# Side-chain swaps in a minibinder against a bacterial ribonuclease H-like protein

The target was a bacterial 14.7 kDa ribonuclease H-like protein.

Target sequence: MTEKKQNKAASQPGLFDTGNTPLKSSGLKSSGPKGYSTMYCDGACSGNPGDSGIGVSINLSDEDAVALNKDKSYAISEYIGIATNNIAEYSALIRGLEKAMSLGIKRIKVFLDSELVVKQLKGVYKVKHKNLIPLWQQAKGLLENFDSCKVAHVPRDLNAEADSLARKGVKKGRQR

Starting binder sequence: QSPREARRVGRELSRQLLAGARAGLKPRPAVVLARLRAWKAMSSRAPRAMRRLVRRLRRVGNEPARALIRYTIEVIAE

The two are predicted to dock like this:
Amino acid sequence: MTEKKQNKAASQPGLFDTGNTPLKSSGLKSSGPKGYSTMYCDGACSGNPGDSGIGVSINLSDEDAVALNKDKSYAISEYIGIATNNIAEYSALIRGLEKAMSLGIKRIKVFLDSELVVKQLKGVYKVKHKNLIPLWQQAKGLLENFDSCKVAHVPRDLNAEADSLARKGVKKGRQR
Amino acid sequence: QSPREARRVGRELSRQLLAGARAGLKPRPAVVLARLRAWKAMSSRAPRAMRRLVRRLRRVGNEPARALIRYTIEVIAE
């Protein structure tokens, strides 16, 4: 009697669309919290220092995609040359913020798996390394260009898409 | 506020999300996020269970599952 599994998605009609894909927003301010597009970023190095790449995954909210007339998702996978891990992490963040700004995103949530970088951006840790100070300053300035920006740490295993994009960036740089 | 109820709510929501993803249905982001947030508010243990949900969704591997993964990670990180 539990056999016929009535675990059909239809018993929860609010969680999934059931057949239509109308993409049009009528511009109404739907109630509820939202309006944030999201960005995940990561840097990867083959050695420290070593061949380095960056990965960025941007996903627009439904509201932003309609209002800005943009696609729902964007990915960046780029080689950035020889760098350290922390330089690659900041480079991914900067490139992602620049892309988000070019798309017209005004409210963004940014996720990184580097606790160090997140704490430096929040002012909890002081940035002392000479090579990181300019990147930290640039990232801080970019964050100020958004109407609202939230930066948060995610565990590394939850940042897999950005990590995969960053590793692909390393591969694009092949030694030759 | 009841740990047992939070686990029951989380198991049911996880089951629904996995079933819908396996069926190839497109998630409604605002509804999914609201349900995940309500679950998180019931128990400090919810993020651990949500990480298990992410692993299960990875095995489904389709576009609905990838979207649900992103929404779940967003809630974990809040």
């Amino acid at each position: 009697m539990t056999e016929k599994k009535q675990n059909k998605a239809a018993s929860q009609p609010g969680l999934f669309d059931t057949g239509n894909t109308p993409l049009k927003s009528s511009g109404l301010k739907s109630s509820g919290p939202k309006g944030y597009s999201t960005m995940y970023c990561d840097g990867a190095c083959s050695g420290n220092p070593g061949d380095s790449g960056i990965g960025v995954s941007i996903n627009l909210s439904d509201e932003d995609a309609v209002a800005l007339n943009k696609d729902k998702s964007y990915a960046i996978s780029e080689y950035i040359g020889i760098a350290t891990n922390n330089i690659a992490e900041y480079s991914a963040l900067i490139r992602g913020l620049e892309k988000a700004m070019s798309l017209g995103i005004k409210r963004i949530k940014v996720f990184l798996d580097s606790e160090l970088v997140v704490k430096q951006l929040k002012g909890v840790y002081k940035v002392k390394h000479k090579n990181l100070i300019p990147l930290w300053q640039q990232a801080k300035g970019l964050l100020e260009n958004f109407d609202s920006c939230k930066v948060a740490h995610v565990p590394r295993d939850l940042n897999a898409e950005a990590d995969s994009l960053a590793r692909k960036g390393v591969k694009k740089g092949r030694q030759r | 506020q009841s740990p047992r109820e939070a686990r029951r709510v989380g198991r049911e929501l996880s089951r629904q999300l996995l079933a819908g993803a396996r069926a190839g249905l497109k998630p409604r982001p605002a509804v999914v996020l609201a349900r995940l947030r309500a679950w998180k508010a019931m128990s400090s243990r919810a993020p651990r269970a949500m990480r298990r949900l992410v692993r299960r969704l990875r095995r489904v591997g389709n576009e609905p599952a990838r979207a649900l993964i992103r929404y779940t990670i967003e809630v974990i990180a809040e």

All structures and effects on binding described here were predicted by a model, not measured in a laboratory.

## K26R/V31A/I73V

In the starting binder, loop residue K26 formed a backbone hydrogen bond with target D17. V31 in helix 2 touched target L15, and I73 in helix 4 lay against target Y40 and L158. K26R/V31A/I73V appeared inconsequential for predicted binding, and the starting design was retained.

R26 added a salt bridge to target D17, V73 also reached target V154, and the backbone of binder R70 hydrogen-bonded to target Y40. A31 still touched target L15, but binder L13 and L17 no longer did. Gains and losses may have cancelled.

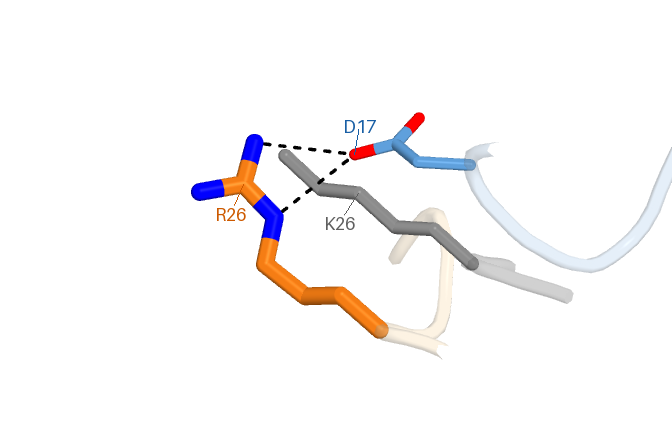
K26R beside target D17, with the old side chain gray, the new one orange and the target blue. In every panel, a dashed line is a polar contact in that particular model; the text counts only contacts that most of the models share.

## A77V

Binder A77, in helix 4, rested against target F111. The predicted consequence of A77V was strengthened binding, making this variant the best design so far.

V77 kept that contact and added target V154. The branched side chain probably filled hydrophobic space that alanine's methyl group left open.

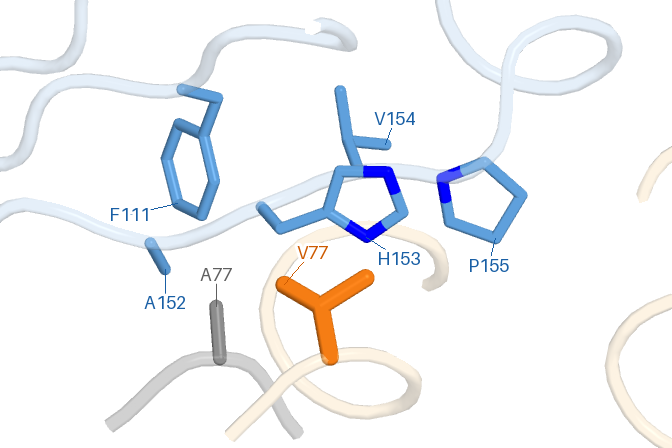
A77V with target F111, H153, V154 and P155.

## R51K/I73L/E78S

R51 in binder helix 3 touched target P155 and formed a salt bridge with D157. Binder I73 contacted target Y40 and L158, while the terminal E78 paired with target K109. The R51K/I73L/E78S variant was expected to bind far more weakly than the best design so far and was dropped.

K51 touched target P155 and L158, L73 kept isoleucine's partners, and S78 made no lasting contact. The salt bridges disappeared, as did hydrogen bonds from binder R58 and R70 to target D157 and N59. These polar losses plausibly mattered, although no swap was isolated.

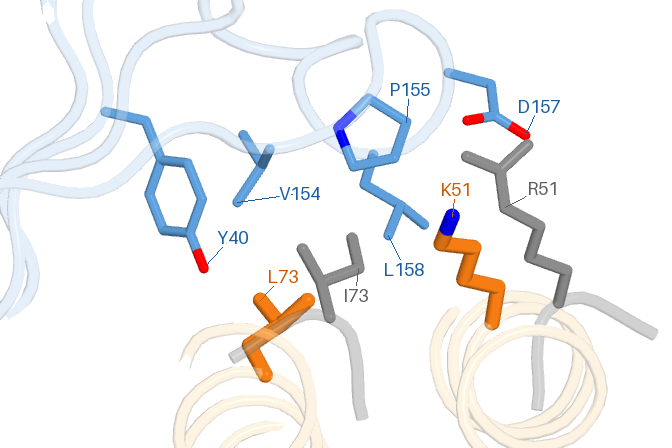
R51K and I73L with target Y40, P155, D157 and L158.

## E74Y

E74 in binder helix 4 lay against target K109 and F111, forming a salt bridge with the lysine. Carrying E74Y, the modelled complex appeared far less stable than with the best design so far.

Y74 touched only target K109 and could not balance its charge. Binder E78 and R51 also lost their salt bridges to target K109 and D157, suggesting that the glutamate helped seat a wider stretch of the interface.

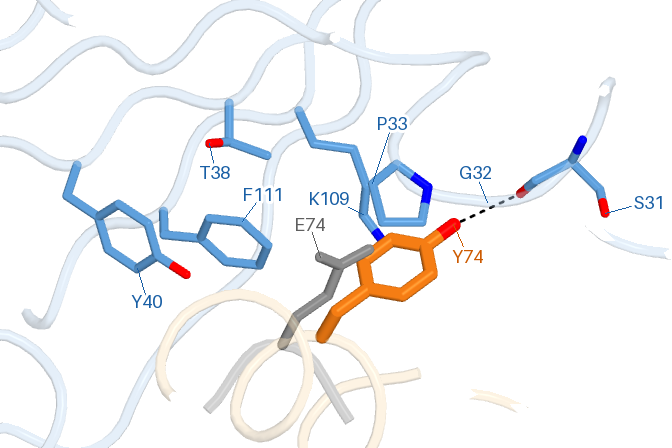
E74Y with target T38, Y40, K109 and F111.

## L25S/R28Y/R58D

In the binder loop, L25 touched target F16, while R28 lay along target L15 to D17 and hydrogen-bonded to the backbone of G14 and L15. R58 in binder helix 3 bonded to the backbone of target D157. For the L25S/R28Y/R58D variant, predicted affinity fell sharply relative to the best design so far.

No reliable binding arrangement emerged, so new contacts could not be assigned. Serine offers little hydrophobic surface, and both arginines had sat near target aspartates, so any of the swaps could have contributed.

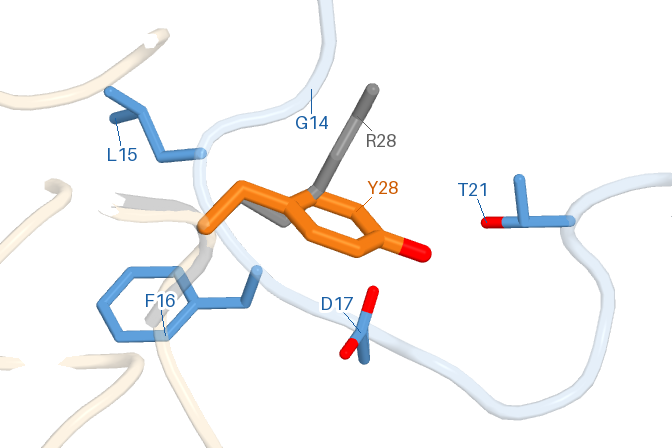
R28Y with target G14, L15, F16 and D17, the variant overlaid on the earlier design's pose.

## E5Q/I73L/E74R

E5 in binder helix 1 had no persistent partner on the target. I73 contacted target Y40 and L158, and E74 contacted target K109 and F111. E5Q/I73L/E74R appeared highly detrimental to predicted binding.

The binder could not be placed with confidence. Repulsion between R74 and target K109 would fit the E74Y result, but I73L had also been part of another much poorer variant, so the cause remained unresolved.

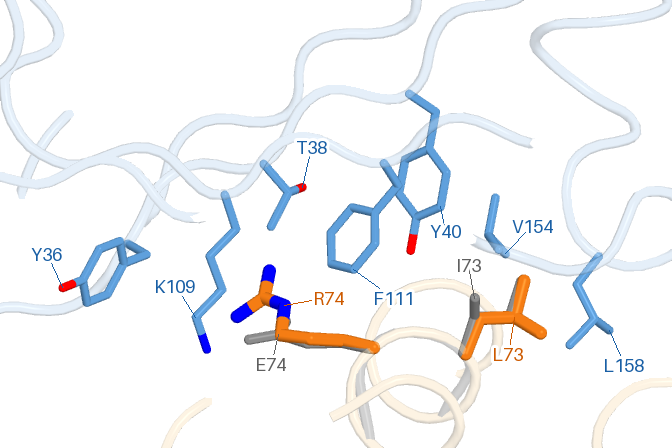
E74R and I73L with target Y40, K109, F111 and L158, the variant overlaid on the earlier design's pose.

## L17I/L25F/P27A

Binder L17 in helix 1 touched target L15 and F16, and binder loop residues L25 and P27 also met F16. The computed consequence of L17I/L25F/P27A was roughly preserved binding, and the swaps were not carried forward.

F25 and A27 both contacted target F16, with F25 extending to target T18, whereas I17 only grazed leucine's former partners. The larger ring may have compensated for looser packing at position 17.

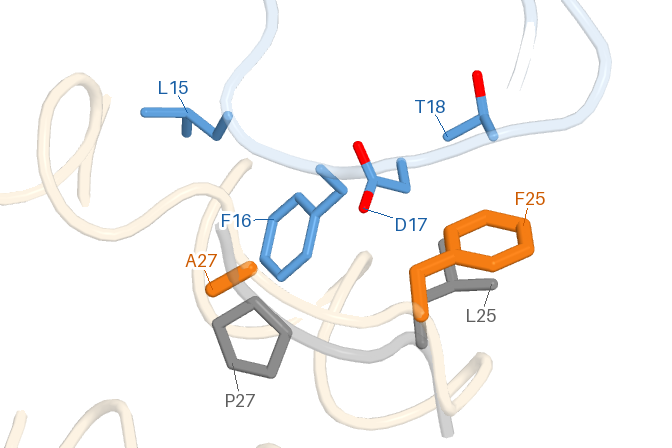
L25F and P27A with target L15, F16, D17 and T18.

## K26R

This swap was now made alone, at the loop position whose backbone bonded to target D17. The K26R variant was expected to bind on par with the best design so far and was not kept.

R26 retained the backbone bond and again added a salt bridge to target D17, while binder R35 lost a hydrogen bond to target Q12. Position 26 may contribute mainly through its backbone.

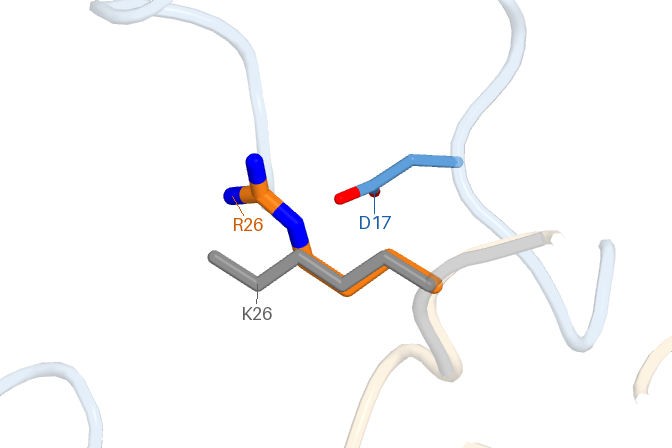
K26R beside target D17.

## A30E

A30, in binder helix 2, had no consistent contact with the target. Carrying A30E, the modelled complex appeared about as stable as with the best design so far, and alanine was retained.

E30 merely brushed target S30, probably too peripheral a contact to matter.

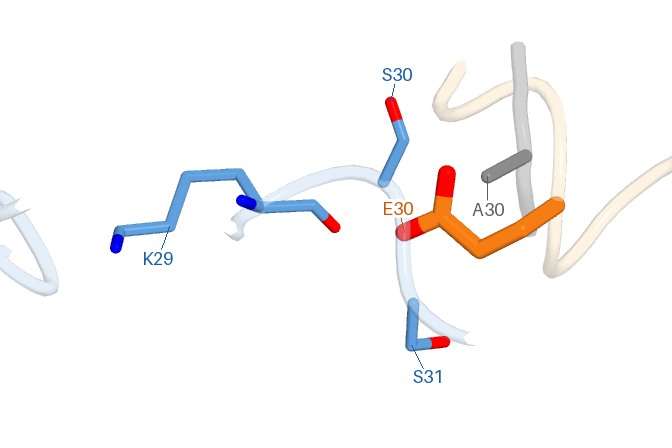
A30E with target K29, S30 and S31.

## V77N

Binder V77 sat against target F111 and V154. For the V77N variant, predicted affinity fell far below that of the best design so far.

N77 found no stable partner, the binder shifted, and its R51 lost contact with target P155 and D157. Asparagine is close to valine in size, so its polar amide was the likely mismatch with this hydrophobic patch.

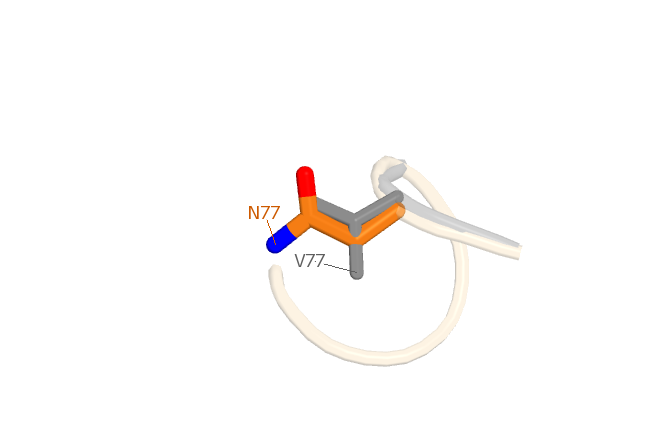
V77N, with the old binder overlaid on the new pose and no target residue near enough to draw.

## G20I/L25N/K26W

G20 in binder helix 1 only skimmed target F16. In the loop, L25 rested on the same residue, and K26 shared a backbone hydrogen bond with target D17. G20I/L25N/K26W appeared strongly detrimental to computed binding.

I20 contacted target L15 and F16, N25 still met F16, and W26 kept the backbone bond. However, binder L13 lost target L15, and binder L17 and P27 lost target F16. Added bulk may have displaced existing packing, or asparagine may have suited the ring poorly; the variant did not separate these possibilities.

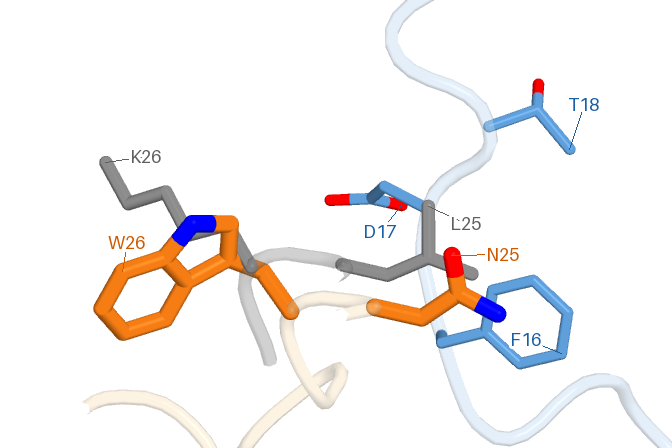
K26W and L25N with target F16, D17 and T18.

## Q16R/V31A/I73V

Q16 in binder helix 1 touched target L15, V31 touched target P13 and L15, and I73 touched target Y40 and L158. The predicted consequence of Q16R/V31A/I73V was strengthened binding, and these swaps joined A77V in the best design so far.

R16 and V73 kept their predecessors' partners, while A31 retained only target L15. Binder R28 gained a salt bridge to target D17 and lost its bond to G14. As in the first variant, the backbone of binder R70 bonded to target Y40, and binder L13 and L17 released target L15.

Smaller side chains may have let the binder settle differently. The contrast with the neutral K26R/V31A/I73V did not isolate Q16R, because those variants also differed at positions 26 and 77.

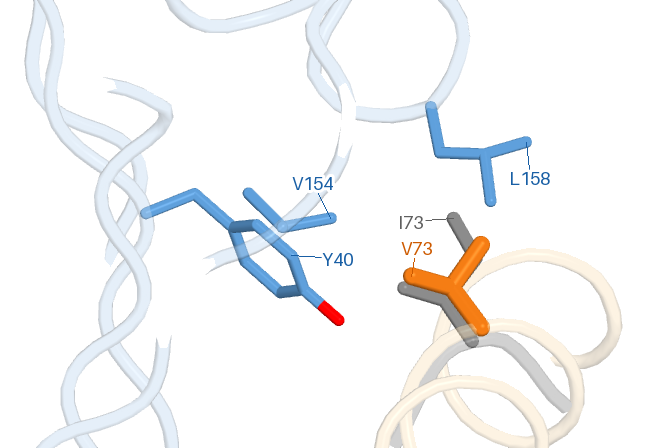
I73V with target Y40, V154 and L158.

## A30E on the updated design

Binder A30 still lacked a regular target contact. The new A30E variant was expected to bind about as well as the best design so far and was set aside.

This time E30 lay near target E63. The like charges carried no evident cost, perhaps because solvent screened them at the edge of the interface.

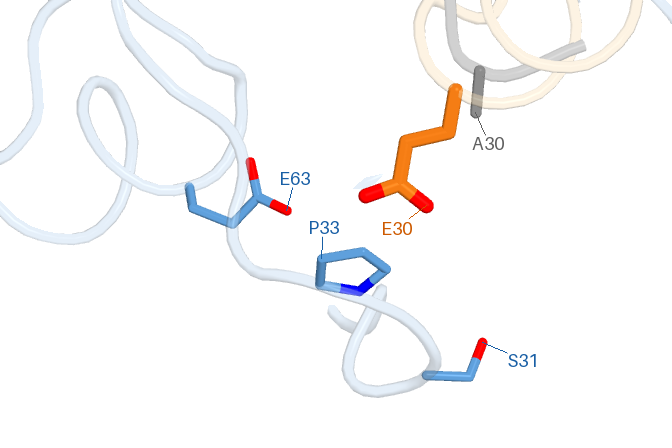
A30E with target S31, P33 and E63.

## L17R

Binder L17 now contacted only target F16. Carrying L17R, the modelled complex appeared less stable than with the best design so far, and leucine was retained.

R17 made no sustained contact, and the binder moved. Its R16, K26 and P27 lost their contacts with target L15, D17 and F16, respectively. Placing a charge in this hydrophobic cluster probably loosened the hold on the target loop.

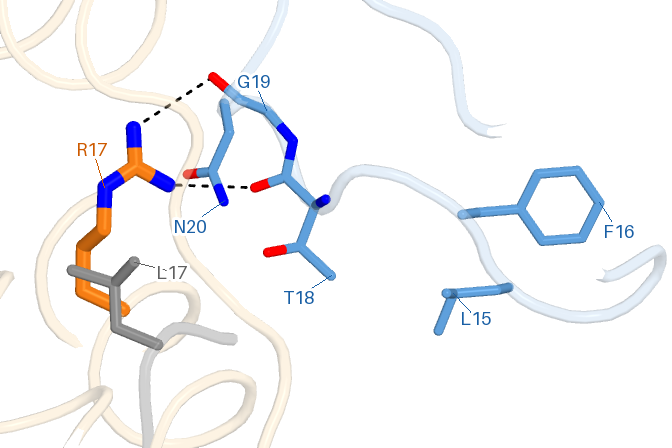
L17R with target L15, F16 and T18.

## P29S

P29, at the start of binder helix 2, leaned against target D62. For the P29S variant, predicted affinity rose relative to the best design so far, and the swap was kept.

S29 hydrogen-bonded to target D62 through both its backbone and its side chain, engaging the aspartate's backbone as well. Binder R70 also gained a salt bridge to target E161. Proline has neither a backbone NH nor a hydroxyl, so serine probably helped by supplying donors to an acidic neighbor.

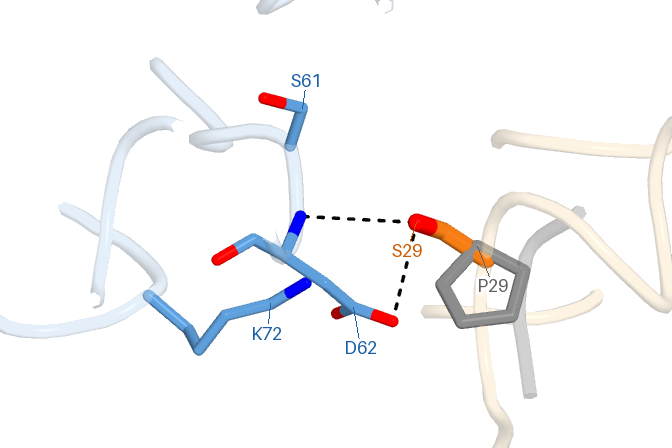
P29S with target S61, D62 and K72.

## Q16R/P29S/V31A/I73V/A77V

The best design overall combined these five swaps. It was predicted to bind far better than the starting design, with a confidently modelled interface.

Final binder sequence: QSPREARRVGRELSRRLLAGARAGLKPRSAAVLARLRAWKAMSSRAPRAMRRLVRRLRRVGNEPARALIRYTVEVIVE

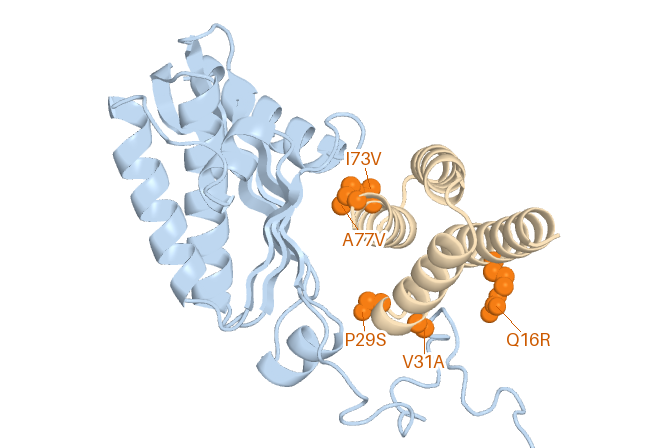
The final complex, with the target pale blue, the binder pale orange and side chains that differ from the start as orange spheres.

The predictions favored hydrophobic packing around target L15 and F16, supplied by binder L17, L25, P27, A31, V32 and L68. Binder K26 and R28 held the same loop through backbone hydrogen bonds, and R28 paired with target D17. Modest nonpolar swaps were tolerated here, whereas a charge at position 17 was disfavored.

On the target's folded body, they favored valine at binder position 77 against F111 and V154, glutamate at position 74 opposite target K109, and a small hydrogen-bond donor at position 29 beside target D62. Binder V73 and I76 covered target L158, while R51, R58, R70 and E78 supplied polar links, although their individual contributions were not isolated.

The predictions argued against a polar residue at position 77, loss of the acid at 74, and combined swaps that stripped these polar links or disturbed the packing on target F16. An extra salt bridge from position 26 or an acid at position 30 brought no predicted benefit.